Biochemist: The target is a DUF2283 domain-containing protein from Clostridia, possibly just one domain of it: MRLRYYDKHGAEIQVGMLLRHDDGAIERVLEGVNSNGDITLGFEASASEIYPLSEFNLREWEIAAE

The starting binder is a nanobody: QVQLQESGGGLVQAGGSLRLSCAASGRTPFIRAMGWFRQAPGTEREFVAAIKRYGGDTYYADSVKGRFTISIDKAKNTVYLQMNSLKPEDTAVYYCAALVLGPGPGDNLYWGQGTQVTVSS

The two are predicted to dock like this:
């Protein structure tokens, strides 16, 4: 099961996008496996791991241009 | 990675007030909560106060309830500890702490270097 995620402007977040936080941080979105074994979107942690987007308040993030 | 920098410590007379600040830098959107611990000479580090980054829930040790107030400025990633009605027993090094989301199970706790608070009688 894979949930859809949206940035602060309601734009759908896709694999490979960069997101900018209100404080200026920039993170790349990857598809990966969470701790439950489910495929989901998240911010890059290591080569094989993500921080699932469900752990963040996406009203503080917007899709950024490369 | 998160770095924490405390400021605002110093010498104050009993009954006085101080305001501590702790600015976080690095991967700050991953911070879940921030707080303060303290350690007096010859004692274990003890919890003082904490605040969740979202939702605004606050937590205090019984020894400081009603005298200390924790707050957060999310835009600056800075937590504050307003310390009123200070007593000599509040004398300690105060450490900022941040609870940061880990990629695996559990969150990670990061510490600042500490700031000295001395309350004279």
């Amino acid at each position: 099961m894979r949930l859809r995620y949206y940035d602060k402007h309601g734009a759908e977040i896709q694999v490979g996008m960069l997101l900018r936080h209100d404080d200026g941080a920039i993170e790349r979105v990857l598809e990966g496996v969470n701790s439950n074994g489910d495929i989901t979107l998240g911010f890059e942690a290591s080569a094989s791991e993500i921080y699932p987007l469900s752990e963040f308040n996406l009203r503080e993030w917007e899709i950024a241009a490369e | 990675q998160v770095q924490l920098q405390e400021s605002g410590g110093g010498l104050v007379q009993a009954g006085g007030s101080l305001r501590l600040s702790c600015a976080a830098s690095g991967r700050t959107p991953f911070i879940r909560a921030m707080g303060w611990f303290r350690q007096a000479p010859g004692t274990e580090r003890e919890f003082v106060a904490a605040i969740k980054r979202y939702g605004g829930d606050t937590y205090y040790a019984d020894s400081v309830k009603g005298r200390f107030t924790i707050s957060i400025d999310k835009a600056k990633n800075t937590v504050y500890l307003q310390m009123n009605s200070l007593k000599p027993e509040d004398t300690a090094v105060y450490y900022c702490a941040a609870l940061v989301l880990g990629p695996g199970p559990g969150d990670n706790l990061y510490w600042g270097q500490g700031t000295q608070v001395t309350v004279s009688s």

What is the site like?

Structural biologist: It mixes aromatic target residues, including Phe43, Tyr51, Phe56 and Trp61, with acidic ones such as Asp23, Glu27, Glu55 and Glu60. Numbering is sequential along each chain, without an antibody scheme. All structures and outcomes here are computed, not measured, and real binding may differ.

Biochemist: Call the best design so far the template. Does the R32Y+P103M variant retain less affinity than the template?

Structural biologist: Yes, it is predicted to retain less. In the template, CDR1 Arg32 hydrogen-bonds to the backbone of target Glu55, and CDR3 Pro103 rests against target Glu49 and Tyr51. The variant has no reliable placement, and either substitution could be responsible.

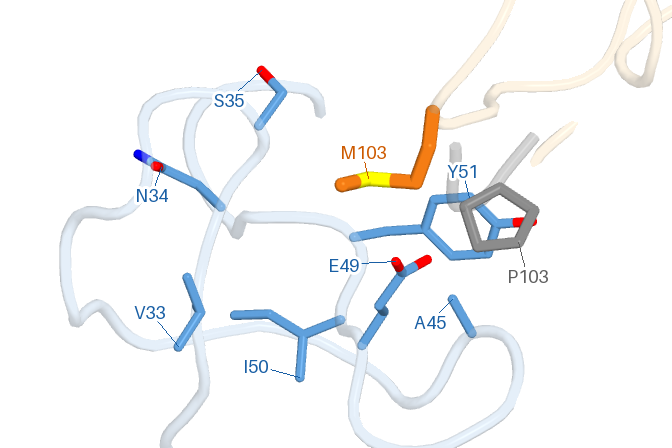
P103M near target Glu49, Ile50 and Tyr51, with the old side chain gray, the new one orange and target residues blue. Each close-up shows one of several predicted models, with close polar atoms joined by dashes; the discussion ignores those that don't recur across predictions.

Biochemist: Does L101P lose or gain affinity?

Structural biologist: Neither, by the prediction, so the template stays. CDR3 Leu101 lies against target Tyr51, Glu55 and Phe56. Proline trades that packing for a backbone hydrogen bond to Tyr51, perhaps compensating, while binder Tyr54 leaves target Asn57.

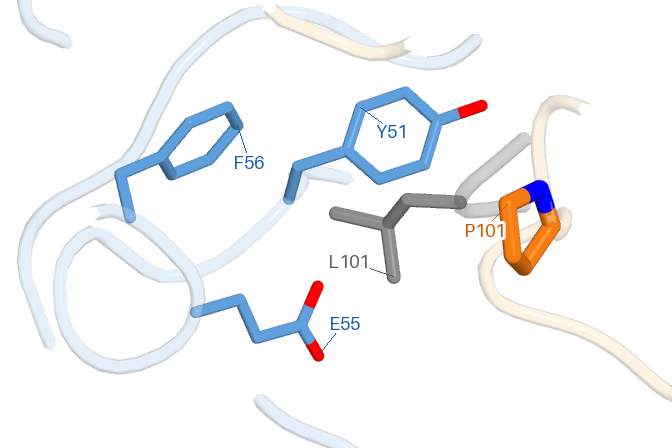
L101P beside target Tyr51, Glu55 and Phe56.

Biochemist: I need a binder at least as good as the template. Does P29S clear that bar?

Structural biologist: No, it is expected to fall short, and its position is uncertain. CDR1 Pro29 nestles against target His21, Asp23, Ala25 and Trp61. Serine probably sacrifices both nonpolar surface and loop rigidity.

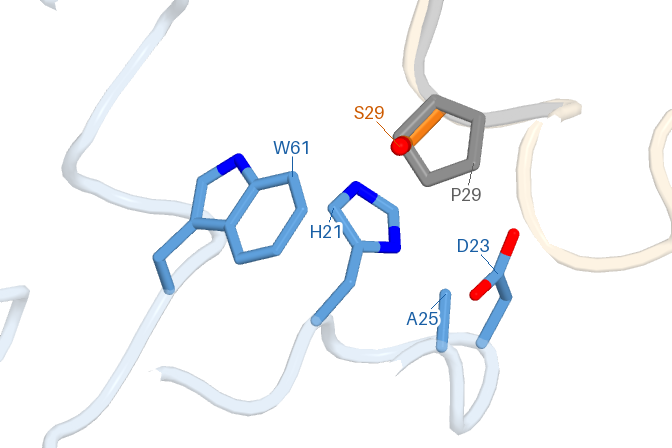
P29S laid onto the template's pose, near target His21, Asp23, Ala25 and Trp61.

Biochemist: Does F30V still hold onto the target as well?

Structural biologist: No, its modelled hold is weaker, with no dependable pose. CDR1 Phe30 contacts target Glu27, Phe43, Tyr51 and Phe56. Valine is hydrophobic too, but presumably too small to span that aromatic cluster.

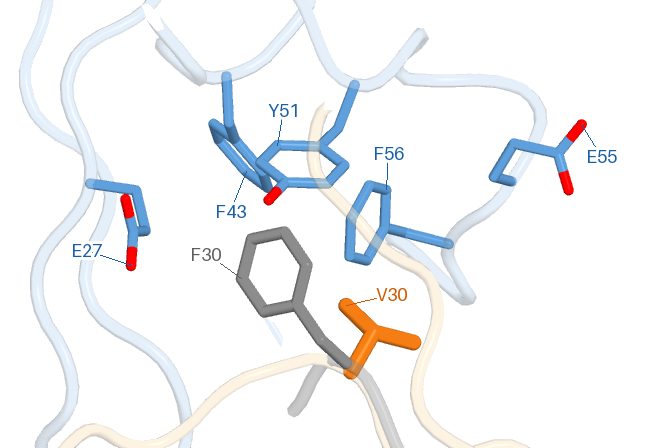
F30V laid onto the template's pose, near target Phe43, Tyr51 and Phe56.

Biochemist: Does L101Q retain less affinity?

Structural biologist: Yes, less is predicted, and the complex is poorly defined. Glutamine puts a polar amide where binder Leu101 meets target Tyr51 and Phe56, whose rings likely prefer a nonpolar neighbour.

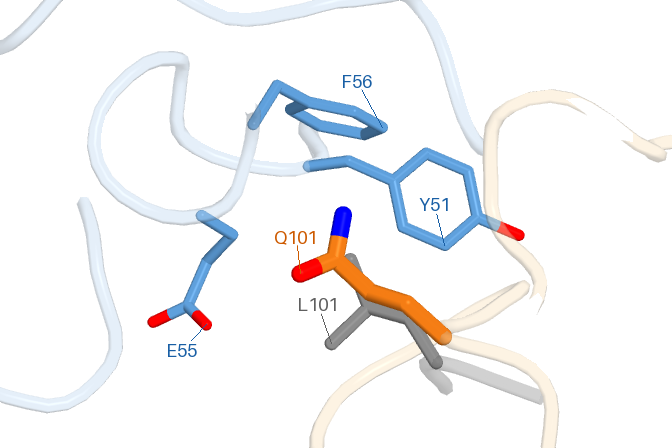
L101Q laid onto the template's pose, near target Tyr51, Glu55 and Phe56.

Biochemist: Is R32Y alone a loss or a gain?

Structural biologist: A predicted loss, without a trustworthy pose. Binder Arg32 offers a flexible, positive side chain to acidic target Glu55, which a neutral ring probably cannot replace. This substitution could explain the earlier pair's result, leaving P103M unjudged.

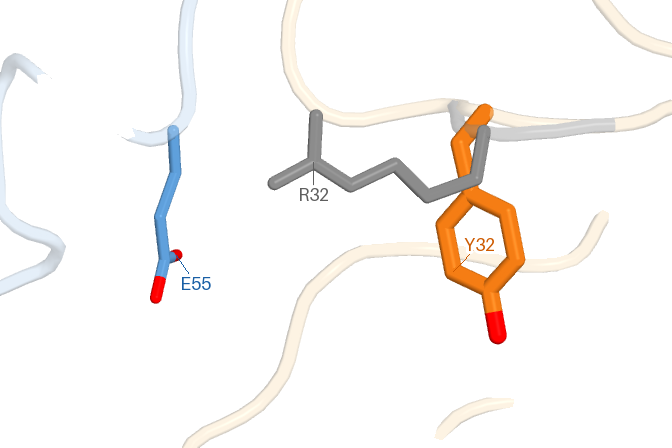
R32Y beside target Glu55.

Biochemist: Is Y54H+P105G at least as good as the template?

Structural biologist: Yes, it roughly matches it in the model, and the template stays. CDR2 Tyr54 touches target Asn57 and hydrogen-bonds to Glu60; histidine keeps only the Asn57 contact. In CDR3, Pro105 has no steady partner, and glycine just grazes target Ser35 and Pro52.

Elsewhere, binder Arg53 gains a salt bridge to target Glu60, and binder Gly104 a backbone hydrogen bond to target Ser35. Binder Arg27 switches its hydrogen bond from target Glu44 to Tyr51, while binder Asn77 releases target Asp23. Gains and losses may cancel.

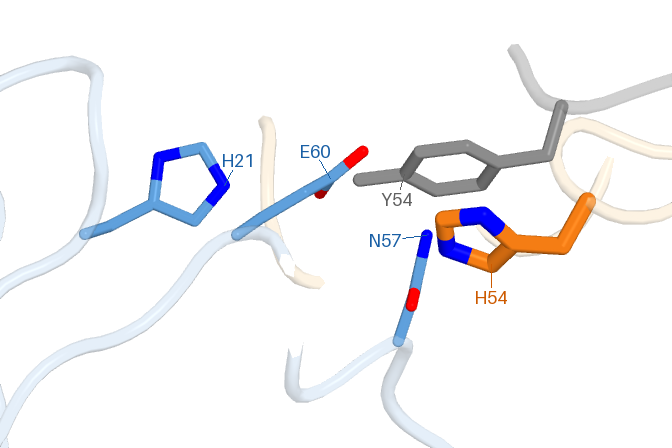
Y54H near target His21, Asn57 and Glu60.

Biochemist: Does P29L hold on as well as the template?

Structural biologist: No, it is computed to hold less well, with no clear placement. Leucine is nonpolar, so together with serine it suggests that the spot by target His21 and Trp61 suits proline's compact, rigid ring specifically.

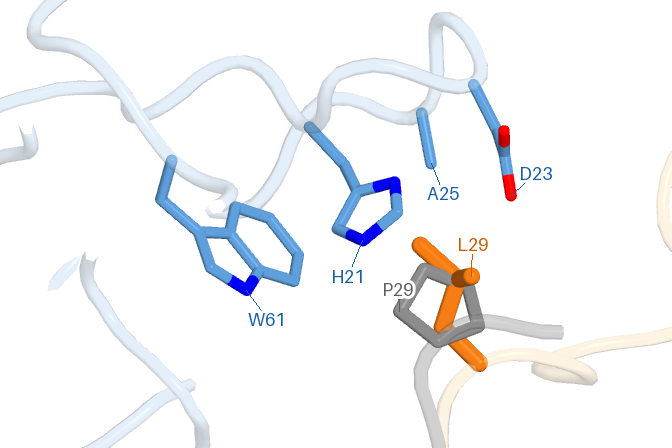
P29L near target His21, Asp23, Ala25 and Trp61.

Biochemist: Does P29L+L101F retain less affinity?

Structural biologist: Yes, the prediction is lower and the pose unresolved. The variant replaces binder Pro29, by target Trp61, and binder Leu101, by target Tyr51 and Phe56. P29L already scores as a setback alone, so phenylalanine's effect is unknown.

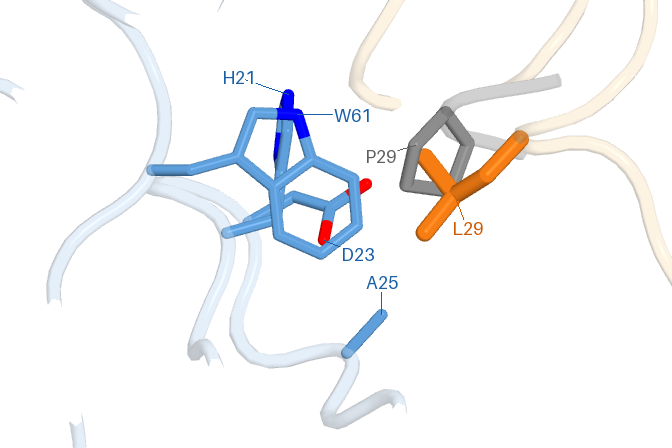
P29L from the paired variant, near target His21 and Trp61.

Biochemist: Does P29N+L101Y lose or gain?

Structural biologist: It loses predicted affinity and has no convincing pose. Polar asparagine replaces the proline against target Trp61, and bulky tyrosine replaces the leucine against target Tyr51. Either could disturb the fit.

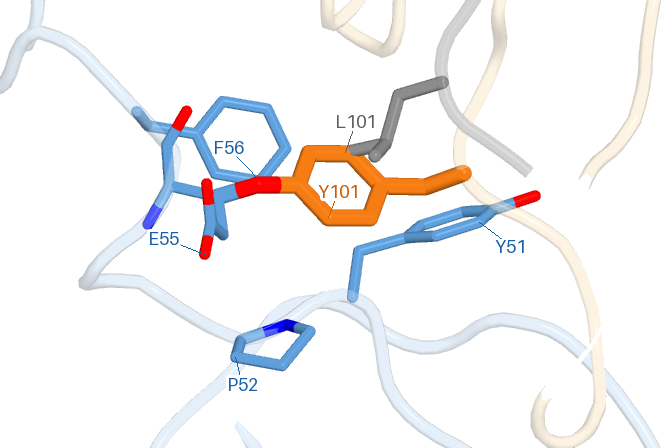
L101Y near target Tyr51, Pro52, Glu55 and Phe56.

Biochemist: Does T28K meet the template's standard?

Structural biologist: No, it falls short in the model, with uncertain placement. CDR1 Thr28 hydrogen-bonds to target Asp23. Lysine's charge looks suitable, but its long side chain may not reproduce that short-range contact.

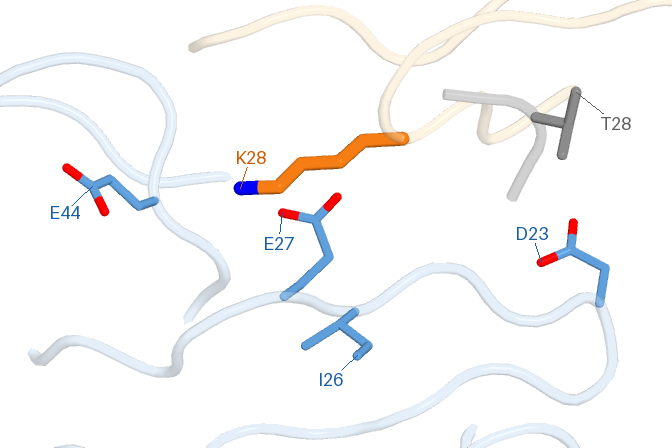
T28K laid onto the template's pose, near target Asp23, Glu27 and Glu44.

Biochemist: Does L101V+P103T hold on as well as before?

Structural biologist: Yes, and it is predicted to hold better, so it becomes the template. Binder Val101 keeps leucine's contacts with target Tyr51, Glu55 and Phe56. Thr103 keeps proline's contacts with target Glu49 and Tyr51, adding a hydrogen bond to Glu49 and packing against Ile50. Its hydroxyl plausibly helps, though neither substitution is isolated.

Binder Arg27 also gains a hydrogen bond to target Tyr51. Against that, binder Pro29 and Asn77 leave target Ala25 and Asp23, respectively, and binder Asp107 approaches like-charged target Glu55.

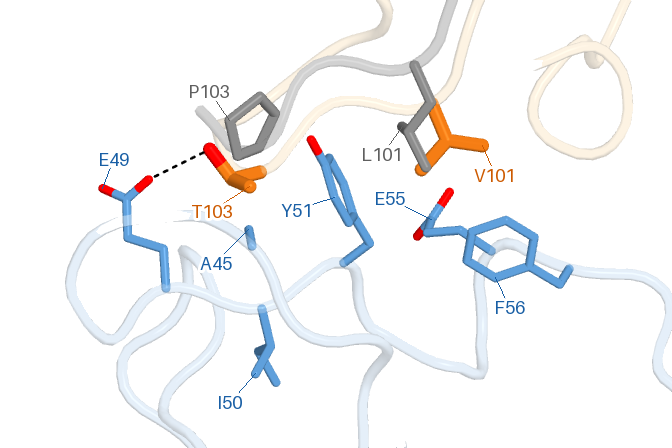
L101V+P103T near target Glu49, Ile50, Tyr51, Glu55 and Phe56.

Biochemist: Does V101P+T103I retain less affinity than this template?

Structural biologist: Yes, less is expected. Binder Pro101 again exchanges packing for a backbone hydrogen bond to target Tyr51. Ile103 touches target Ala45, Glu49 and Tyr51 but cannot make threonine's hydrogen bond. The binder regains target Ala25 and Asp23, while its Arg27 and Tyr54 leave target Tyr51 and Asn57. Since proline is tolerated earlier, the missing hydroxyl is a suspect, though unproven.

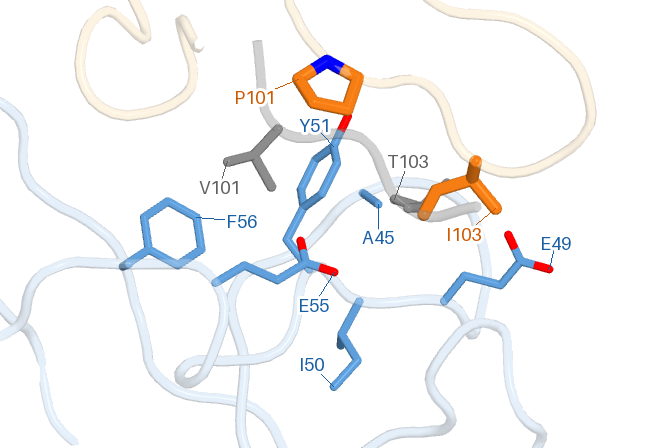
V101P+T103I near target Ala45, Glu49, Tyr51 and Phe56.

Biochemist: Does P105G alone lose or gain affinity?

Structural biologist: It gains predicted affinity and is carried forward. In this template, binder Pro105 leans on target Ser35; glycine merely brushes target Pro52 and Glu55. However, neighbouring Gly104 now hydrogen-bonds through its backbone to Ser35, as in the earlier variant containing P105G. Flexibility probably lets the loop settle there. Binder Tyr54 also shifts its hydrogen bond from target Glu60 to Arg59.

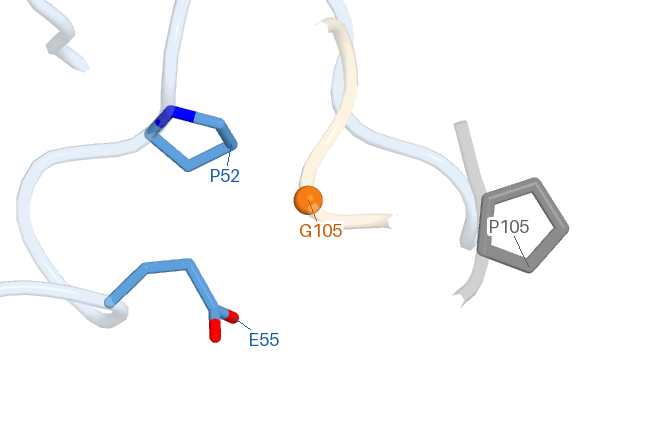
P105G near target Pro52 and Glu55, with the old binder laid onto the new pose.

Biochemist: Does Y54I+G102F at least equal the template?

Structural biologist: No, it is predicted to fall far short, with no credible pose. Isoleucine cannot supply binder Tyr54's hydrogen bond to target Arg59. Phenylalanine adds bulk where CDR3 Gly102 skims target Tyr51 and Pro52, possibly crowding them. The effects cannot be separated.

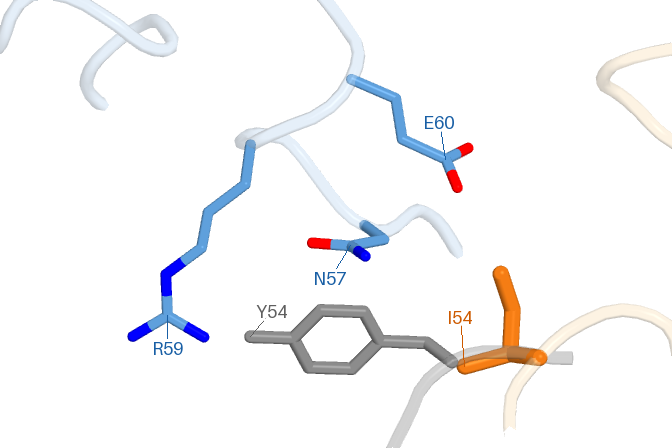
Y54I near target Asn57, Arg59 and Glu60.

Biochemist: Does F30L+G104V keep as good a hold?

Structural biologist: No, the computed hold is far weaker and the placement unreliable. Leucine removes binder Phe30's ring from the target's aromatic cluster, here including Trp61. Valine may restrict the backbone that binder Gly104 uses to hydrogen-bond with target Ser35 and Ile50. Either or both could matter.

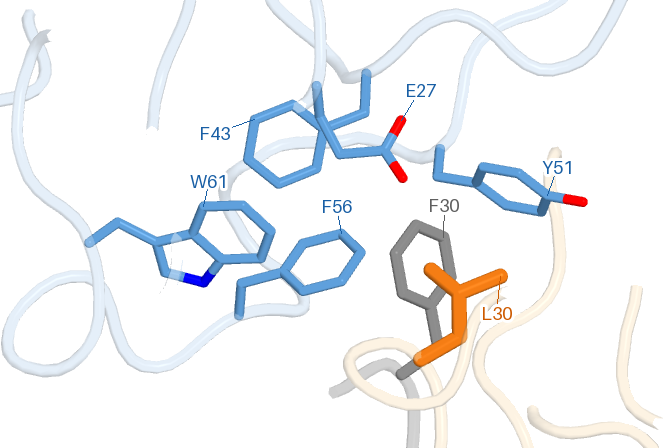
F30L near target Phe43, Tyr51, Phe56 and Trp61.

Biochemist: Does R53W retain less affinity?

Structural biologist: Yes, far less is predicted, and no pose is secure. CDR2 Arg53 forms a salt bridge with target Glu60 in this template. Tryptophan removes the charge and adds rigid bulk, both plausible costs.

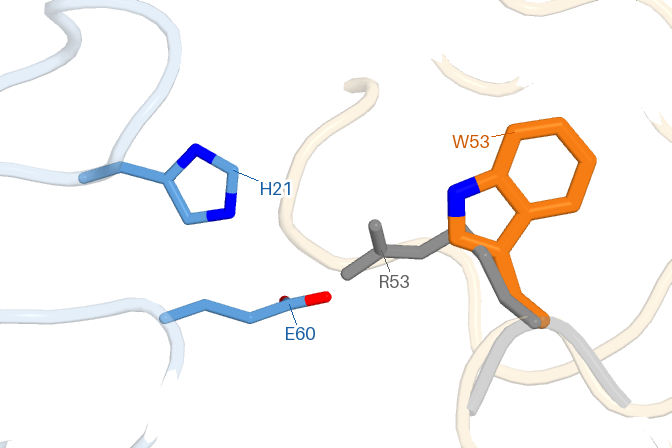
R53W laid onto the template's pose, near target His21 and Glu60.

Biochemist: Does R32K lose or gain?

Structural biologist: It gains in the prediction and becomes the template. Binder Arg32 by now forms a salt bridge with target Glu55, and lysine keeps it. Alongside the tyrosine result, that suggests positive charge matters here, but the contacts do not explain lysine's advantage.

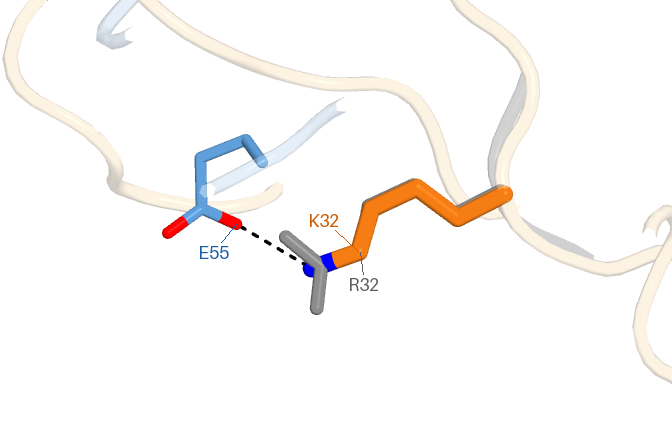
R32K beside target Glu55.

Biochemist: Which design is best overall?

Structural biologist: The one carrying R32K+L101V+P103T+P105G, predicted to be far better than the start, with moderate confidence in its interface: QVQLQESGGGLVQAGGSLRLSCAASGRTPFIKAMGWFRQAPGTEREFVAAIKRYGGDTYYADSVKGRFTISIDKAKNTVYLQMNSLKPEDTAVYYCAALVVGTGGGDNLYWGQGTQVTVSS

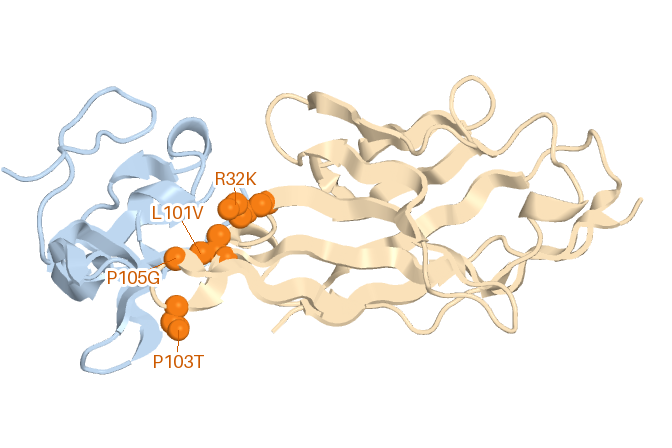
The whole final complex, with the target pale blue, the binder pale orange and side chains differing from the start as orange spheres.

Biochemist: What does this target want from a binder?

Structural biologist: The predictions favor a nonpolar core, with binder Pro29 against target His21 and Trp61, Phe30 in the aromatic cluster, and a modest aliphatic residue such as Val101 against target Tyr51 and Phe56. Around it, they favor positive charges, with binder Arg27, Lys32 and Arg53 pairing with target Glu27, Glu55 and Glu60, respectively. Binder Tyr54 rests on target Asn57 and Arg59.

In CDR3, they favor threonine at 103, although only its packing on target Tyr51 persists in the final model. Glycines at 104 and 105 appear to let the backbone reach target Ser35 and Ile50.

They argue against replacing binder Pro29, shrinking Phe30, or placing lysine at 28, glutamine at 101 or aromatics at 32 and 53. Bulk at 102 and 104 is also suspect, though seen only alongside other substitutions.